User: The target is a Crp/Fnr family transcriptional regulator from Gemmatimonadota.

Target sequence: MSSKRPVTRLAPDARAALLAYGARATWPGGFAIYQRAQPADGVFVVLSGRVVLRSRVKAGRGFVPVVAAEGETFGAEGLIPGSSYVTDARAEEASETLHLSAAQLRSCLREQPLVGGALLAQLMVERSALLEKLRELATLSVEERLIASVVRMADQSGLSDDAPLVLGPAQYRLLCELVGATRESVSLVFNRLVSAGLVEREGTTFSVPDVGALAKRLSATWVEEDTAVPMTREDGGSIATRA

Starting minibinder: SLEDQADEILNGDFSVAEKNAKIKALLPEVDVAIEKYERLVFENKSFEDLAKLQSLEESRDMLYFFYYFN

The two are predicted to dock like this:
């Protein structure tokens, strides 16, 4: 994880210009913005707060592919004619959104192509992030995905190096949903991390005293995986051998 | 209420094994209630329904935490 990554959200001046084309709304924390299977139109921009996109896997279990924060978008399946939302969208905290219908986005592209183009580019940035999450789901262990999620939570919280990250039962549920793993699988990983001294349990909370140490465990796992002996080609008994 | 039942289990004088059995029996009902109130909050835009949803979610989170870490 790099502290020097470029900002991957709409610039404030682009957000301000988009206000001319869309509708603003405020959402108390916990309110649903839309639900899966409802008719979709347009795209939302988060002006403040956070919006969680959630899919239900089965009763009592969800998956969170996206948490959209300030300057990010959600609900862009609404740009496909005749589409329906594929997740629920719920304000995680008090939030403000801007919604552009498909028609309003077309007007913006026609009238202010640099502003409309910035929104479309933002959608592509977010698409790239989803491809990376798909890669993580396909190639990383539950432990690796959990550590990565915890490190990202710490970075988003703005914690200093001195302050431990504290996780309660709600954060445990959210982590299961972000990681896309069962509560059982995630609890086993937490217990391993406690045994390794990287996480401490205090009653109904977990404490991560040194997020940097967790990040190093993730990096060490990647290095060991990269040094595994690979197969270079099929074994046919020829001079071209696996390496 | 389901929240009262959850509190009784978690705070009651039961063994861990007894609590886990009661939690396993209760959680499906809590999950069904949460799905209901997710829909009602969306349909009614009601702070009363939201408060109920949030209390159910808090109970669920506490029950699952106890079950998988005890």
């Amino acid at each position: 994880m790099s502290s020097k990554r470029p900002v991957t959200r709409l610039a404030p001046d682009a957000r301000a210009a988009l206000l001319a084309y869309g509708a603003r709304a405020t959402w108390p924390g916990g309110f649903a913005i839309y639900q899966r299977a409802q008719p979709a139109d347009g795209v939302f921009v988060v002006l403040s707060g956070r919006v969680v996109l959630r899919s239900r896997v089965k009763a009592g279990r969800g998956f969170v592919p996206v948490v959209a924060a300030e300057g990010e978008t959600f609900g862009a399946e609404g740009l496909i004619p005749g589409s329906s939302y594929v997740t629920d969208a719920r304000a995680e905290e008090a939030s403000e959104t801007l919604h552009l219908s498909a028609a309003q986005l077309r007007s913006c592209l026609r009238e202010q192509p640099l502003v409309g183009g910035a929104l479309l580019a933002q959608l592509m940035v977010e698409r790239s992030a989803l491809l990376e999450k798909l890669r993580e789901l396909a190639t990383l262990s539950v432990e690796e995905r959990l550590i990565a999620s915890v490190v990202r939570m710490a970075d988003q919280s703005g914690l200093s190096d001195d302050a431990p990250l504290v996780l309660g039962p709600a954060q445990y549920r959210l982590l299961c949903e972000l990681v896309g793993a069962t509560r059982e699988s995630v609890s086993l990983v937490f217990n391993r991390l406690v045994s390794a001294g990287l996480v401490e349990r205090e009653g109904t909370t977990f404490s991560v005293p040194d997020v940097g140490a967790l990040a190093k465990r993730l990096s060490a796992t990647w290095v060991e995986e990269d040094t595994a002996v690979p197969m270079t080609r099929e074994d046919g008994g020829s001079i071209a051998t696996r390496a | 209420s389901l929240e009262d039942q959850a509190d009784e289990i978690l705070n009651g004088d039961f063994s861990v094994a007894e609590k886990n059995a009661k939690i396993k029996a209760l959680l499906p009902e809590v999950d069904v209630a949460i799905e209901k109130y997710e829909r009602l909050v969306f349909e009614n835009k009601s702070f009363e329904d939201l408060a109920k949803l949030q209390s159910l979610e808090e109970s669920r989170d506490m029950l699952y935490f106890f079950y998988y870490f005890n």

Advisor: All structures and binding effects discussed here are computed predictions, not measurements.

User: I'd welcome your opinion on whether N70T pushes the binder's affinity up or down.

Advisor: Down, by prediction. N70, the binder's last residue, only grazes the target's R201, and threonine makes no lasting contact. So light a touch hardly explains the decline. The starting design remains the incumbent, the best so far.

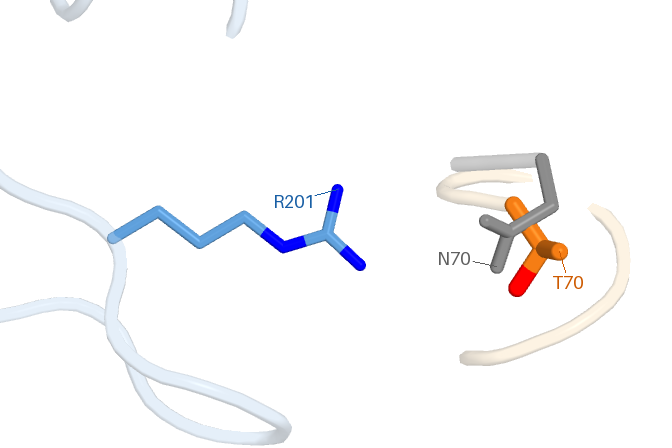
N70T beside the target's R201, with the old side chain gray, the new one orange and target residues blue. Here and below, any dashes link polar atoms that lie close in one sampled model; the text goes by what most predictions agree on, which may be fewer bonds.

User: Consider K45V. Does it raise, lower or preserve binding?

Advisor: It lowers predicted binding sharply. In the loop between the binder's second and third helices, K45 brushes the target's F31, whereas valine rests against that ring. The closer contact doesn't explain the loss. Perhaps this loop position prefers a long or positive side chain to a short, branched one. The change is dropped.

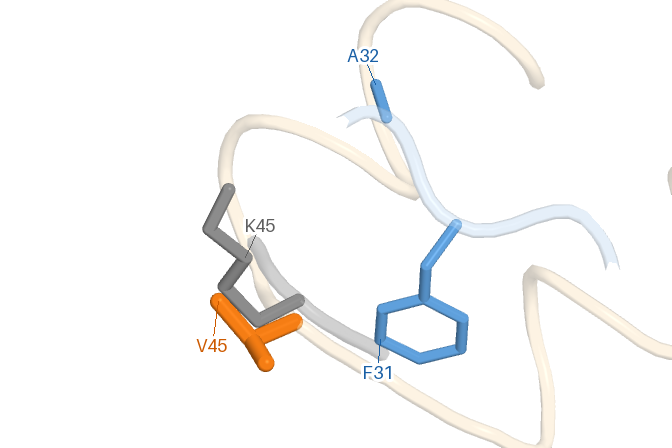
K45V with the target's F31 and A32.

User: After F69L, how well does this binder bind?

Advisor: Probably much less well than before. F69, at the end of the binder's third helix, nestles among the target's Y172, S187, F190 and F206, and hydrogen-bonds to R201 through the backbone. Leucine keeps all of that except F206. Despite new contacts from the binder's R60, M62 and Y68, this aromatic patch seems to need the reach and flat face of a ring. F69 stays.

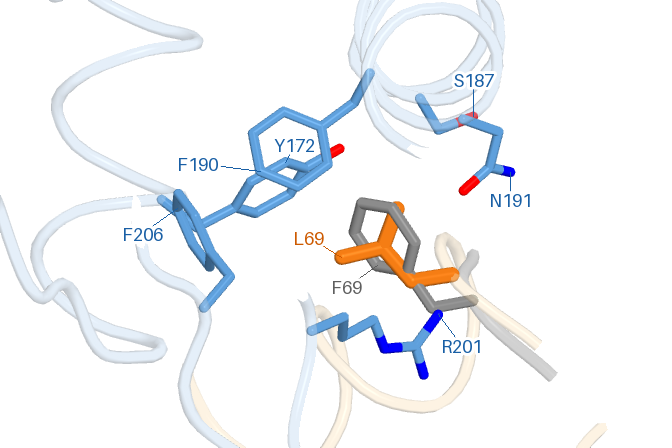
F69L amid the target's Y172, S187, F190, R201 and F206.

User: For the variant with F42Y, F65K and F69A, indicate the direction of any change in binding.

Advisor: Steeply downward in the prediction, and no reliable bound structure emerges. In the incumbent, F42 on the second helix lies against the target's A32, Y34, Q35 and Q38, while F65 on the third covers P169, Y172, T204 and F206. Putting a charge at 65 and removing the ring at 69 plausibly ruins a shared hydrophobic surface, though the three effects can't be separated. None is kept.

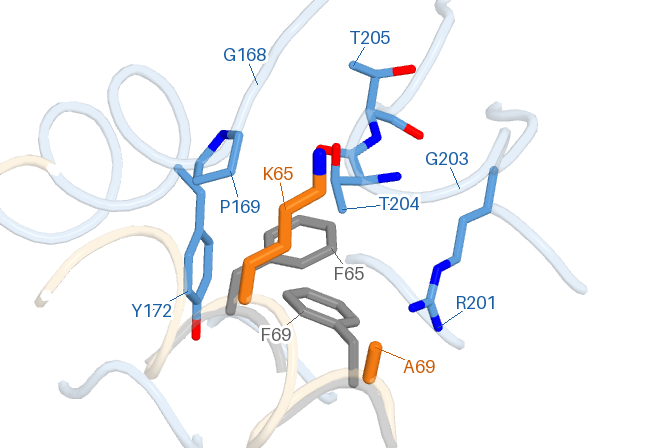
F65K and F69A, laid onto the earlier design's pose, near the target's P169, Y172, R201 and T204.

User: Assess whether the M62Y variant is likely to gain or lose affinity.

Advisor: Likely to gain affinity. On the binder's third helix, M62 touches only the target's P169, while tyrosine reaches both P169 and T204. Aromatic rings stack well against proline, and this one probably extends the surface that the binder's F65 already covers. This design becomes the incumbent.

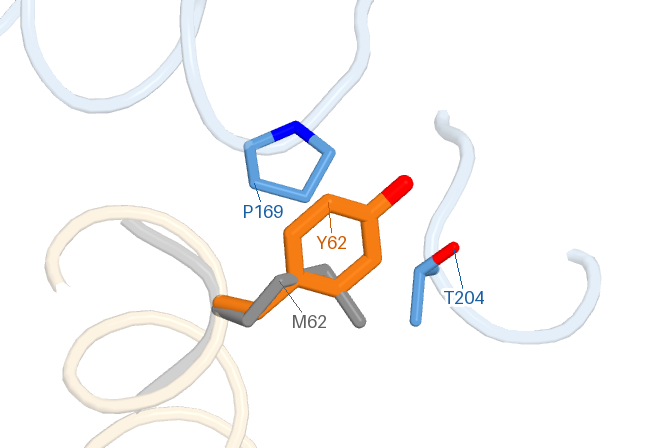
M62Y with the target's P169 and T204.

User: Do you expect Y68E to push affinity up or down?

Advisor: Down, the prediction says. Y68, late in the binder's third helix, leans on the target's R183 and E184. Glutamate still touches R183 but forms no salt bridge and loses E184. The binder's R60 and F69 shift their contacts without rescuing it. A broad ring may suit this arginine and glutamate pair better than an acid that E184 could repel. Y68 stays.

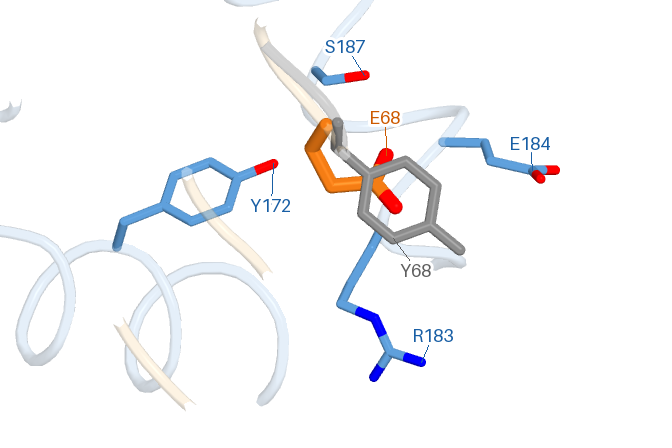
Y68E near the target's R183 and E184.

User: Consider A25E, Q54E and Y67L together. Do they raise, lower or preserve binding?

Advisor: They lower it in the model. Binder positions 25 and 67 have no stable target contact before or after. Q54, on the third helix, hydrogen-bonds to the backbone of the target's G29, but glutamate only skims G29, G30 and R90, perhaps because it cannot donate a hydrogen bond. The binder's F65 also loses the target's Y172. No single change can be blamed, and the incumbent stands.

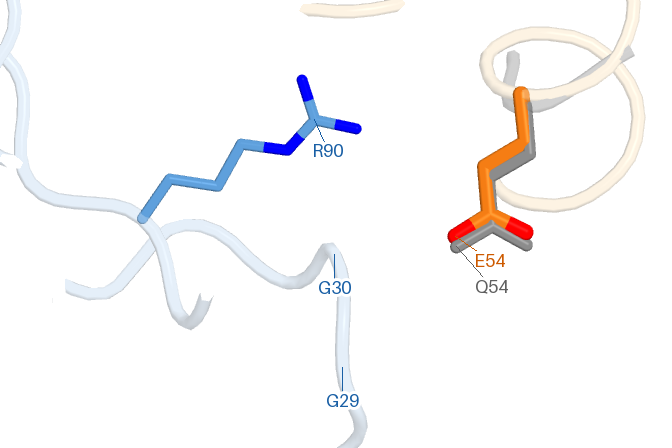
Q54E near the target's G29, G30 and R90.

User: After V41S, E57D and Y64W, how well does the binder bind?

Advisor: Probably far less well. The binder's V41, on the second helix, touches the target's F31, and the small, polar serine lets go. On the third helix, E57 forms a salt bridge with the target's R90, which aspartate, one carbon shorter, fails to make. Tryptophan at 64 meets the target's R183 as tyrosine does. The two lost contacts are the likelier causes, but neither is isolated. All three changes are discarded.

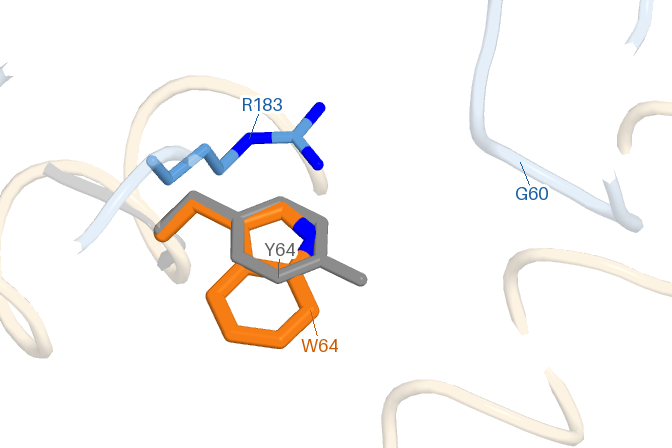
Y64W with the target's G60 and R183.

User: For E57R alone, which way does binding move?

Advisor: Downward: predicted binding deteriorates badly. The salt bridge with the target's R90 gives way to two positive side chains pressed together. The new arginine hydrogen-bonds to the target's G30 backbone, but the binder's F47 loses its contact with the target's F31. Charge pairing with R90 appears to be worth more than that hydrogen bond, so E57 stays.

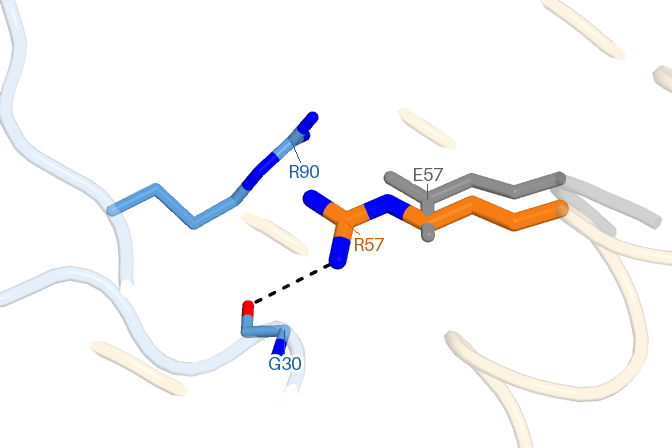
E57R beside the target's G30 and R90.

User: Is the L50I variant likely to gain or lose affinity?

Advisor: Likely to lose affinity. Early in the binder's third helix, either residue sits against the target's G30 and F31, but with isoleucine the binder's V41 no longer meets F31. Branching close to the backbone may disturb how the neighbors fit around that ring. The incumbent is unchanged.

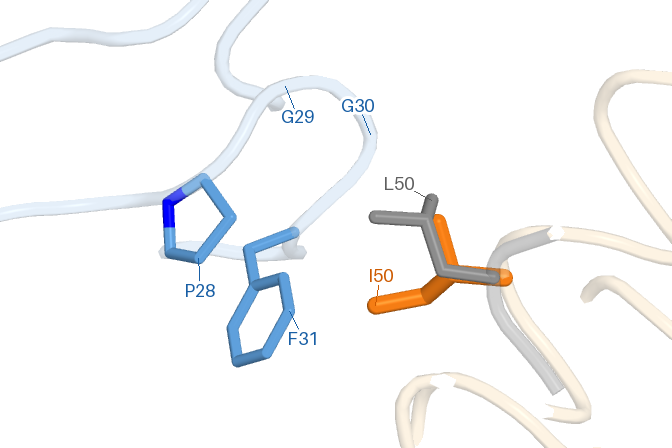
L50I along the target's loop from P28 to F31.

User: What is your view on whether E38Y pushes affinity up or down?

Advisor: Neither direction, it seems from the prediction. E38, on the binder's second helix, forms a salt bridge with the target's R56. Tyrosine gives that up, lies against the target's A32, Q35, D88 and R90, and hydrogen-bonds to D88. The trade looks roughly even, and the incumbent keeps E38.

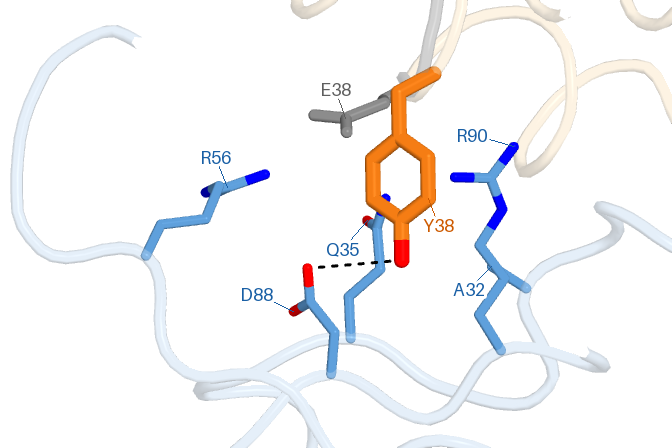
E38Y among the target's A32, Q35, R56, D88 and R90.

User: Consider F42M, Q54Y and Y62A. Do they raise, lower or preserve binding?

Advisor: They lower it greatly, as modelled. Methionine at 42 holds the target's A32 and Q35 but loses Y34 and Q38. Alanine at 62 scarcely reaches the target's P169 and loses T204. Tyrosine at 54 adds contact, lying along the target's G29 and G30 and hydrogen-bonding to both backbones, and the binder's L50 picks up the target's P28. Losing two rings plausibly outweighs these additions, though Q54Y's own effect is unknown. None carries forward.

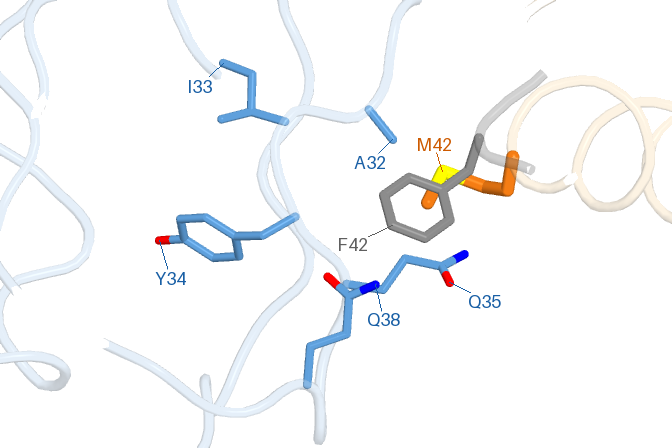
F42M with the target's A32, Y34, Q35 and Q38.

User: With R39K, L50K and E57L, how well does the binder bind?

Advisor: Probably much worse than the incumbent. Binder position 39 loses a faint touch on the target's Q35. Lysine at 50 keeps the target's F31 and trades G30 for a hydrogen bond to the A32 backbone, while the binder's F47 loses the target's P28. Leucine at 57 cannot form the salt bridge with R90. That fits the earlier losses at 57, although the other changes may contribute. The set is dropped.

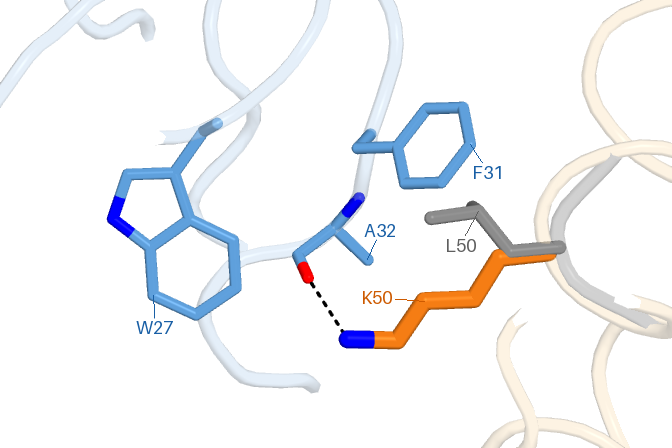
L50K near the target's W27, F31 and A32, with the old binder laid onto the new pose.

User: For the variant with F42W, K45R and L50A, indicate the direction of any change in binding.

Advisor: Upward: predicted binding improves. Tryptophan at 42 keeps the target's A32, Y34, Q35 and Q38 and adds a hydrogen bond to Q35. Arginine at 45 lies against the target's F31 and hydrogen-bonds to the A32 backbone. Alanine at 50 keeps F31 but gives up G30.

Elsewhere, the binder's Q54 swaps its hydrogen bond for close contact with G29 and G30, and its R60 moves away from the target's like-charged R173. The larger residues offer both flat surfaces and hydrogen-bond donors, and alanine may make room, but the credit belongs to the set. All three join Y62 in the new incumbent.

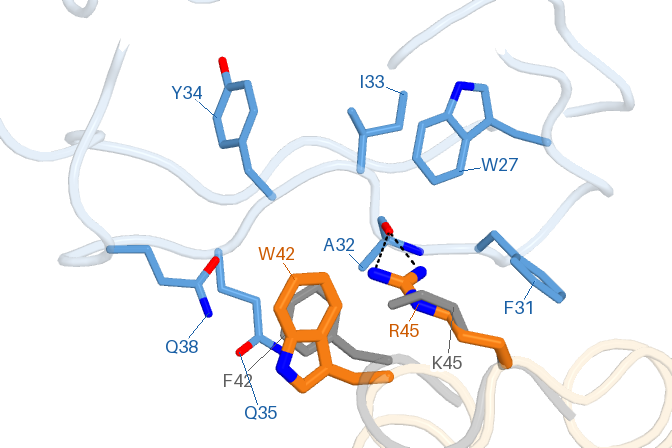
F42W and K45R with the target's F31, A32, Y34, Q35 and Q38.

User: Assess whether E38R, D61N and Y64L together are likely to gain or lose affinity.

Advisor: Likely to lose a great deal, and the prediction finds no dependable placement for the binder. In the incumbent, E38 just brushes the target's R90, and Y64 rests on R183. D61, on the third helix, contacts the target's P169 and A170 and forms a salt bridge with R173. Removing two acids, adding an arginine and losing a ring may all be unfavorable against these target arginines. Their shares are unknown, and the incumbent holds.

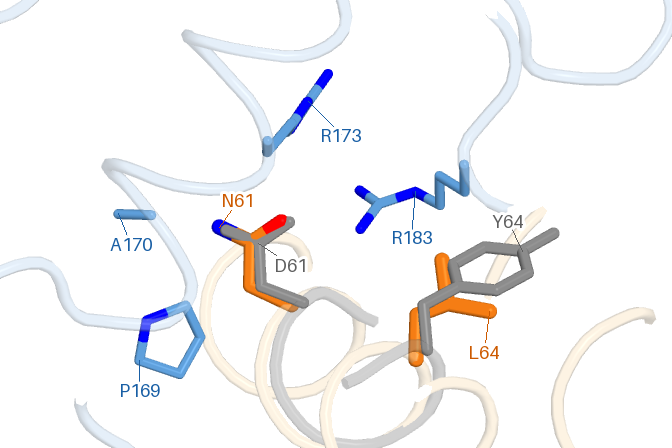
D61N and Y64L near the target's P169, A170, R173 and R183.

User: Would you expect F69K to push affinity up or down?

Advisor: Far down, by prediction, with no trustworthy bound structure from which to read new contacts. Lysine would bring a flexible, charged chain to where the binder's F69 meets the target's Y172, F190 and F206. As with leucine, the result suggests that this patch favors a ring. F69 stays.

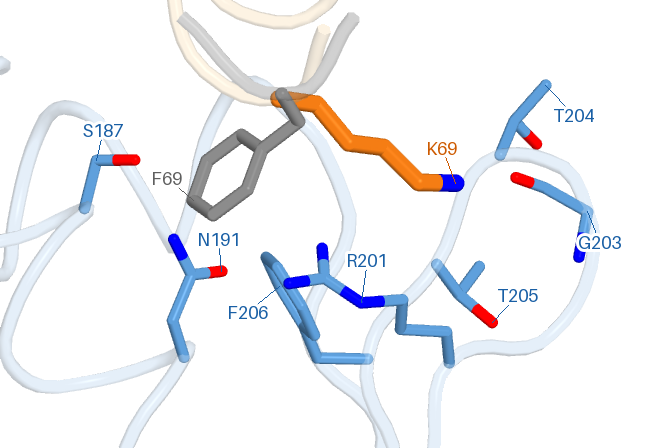
F69K near the target's S187, R201, T204 and F206.

User: Consider E57R, Y68E and N70F. Do they raise, lower or preserve binding?

Advisor: They lower predicted binding severely. Arginine at 57 again replaces the salt bridge with a like charge against the target's R90. Glutamate at 68 keeps the target's R183 and hydrogen-bonds to S187 but loses E184. Phenylalanine at 70 exchanges a slight touch on the target's R201 for one on G203, and the binder's W42 gains the target's I33. E57R and Y68E each hurt alone in an earlier background, so they probably do here, while N70F's effect is unresolved. The incumbent stands.

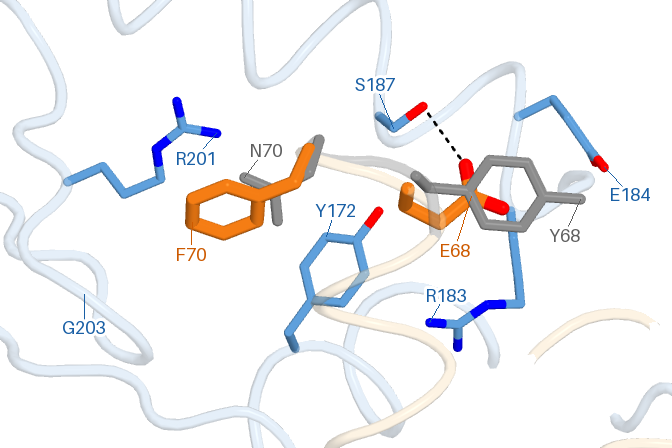
Y68E and N70F near the target's R183, E184, S187, R201 and G203.

User: Which design comes out best, and what does this target want from a binder?

Advisor: The best carries F42W, K45R, L50A and M62Y. It is predicted to bind better than the start, with a confidently modelled interface.

Final sequence: SLEDQADEILNGDFSVAEKNAKIKALLPEVDVAIEKYERLVWENRSFEDAAKLQSLEESRDYLYFFYYFN

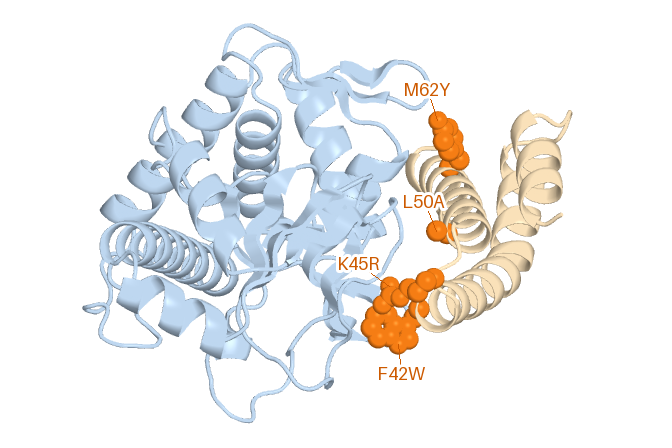
The final complex, with the target pale blue, the binder pale orange and side chains that differ from the start as orange spheres.

The predictions favor aromatic side chains along the binder's third helix: Y62 against the target's P169 and T204, F69 among Y172, F190 and F206, and Y68 over R183 and E184. The binder's F65 and Y64 continue that surface, though they are changed only in groups.

They also favor acids facing the target's arginines: a glutamate at 57 to reach R90 and, on less direct evidence, D61 for R173. Around the target's loop from P28 to Q38, they favor W42, R45 and A50 as a set, with V41 and F47 flanking the target's F31 and Q54 against its glycines. Position 38 accepts glutamate or tyrosine about equally.

The changes to avoid, by these predictions, are leucine or lysine at 69, a positive charge at 57, glutamate at 68, valine at 45, isoleucine at 50 and threonine at 70.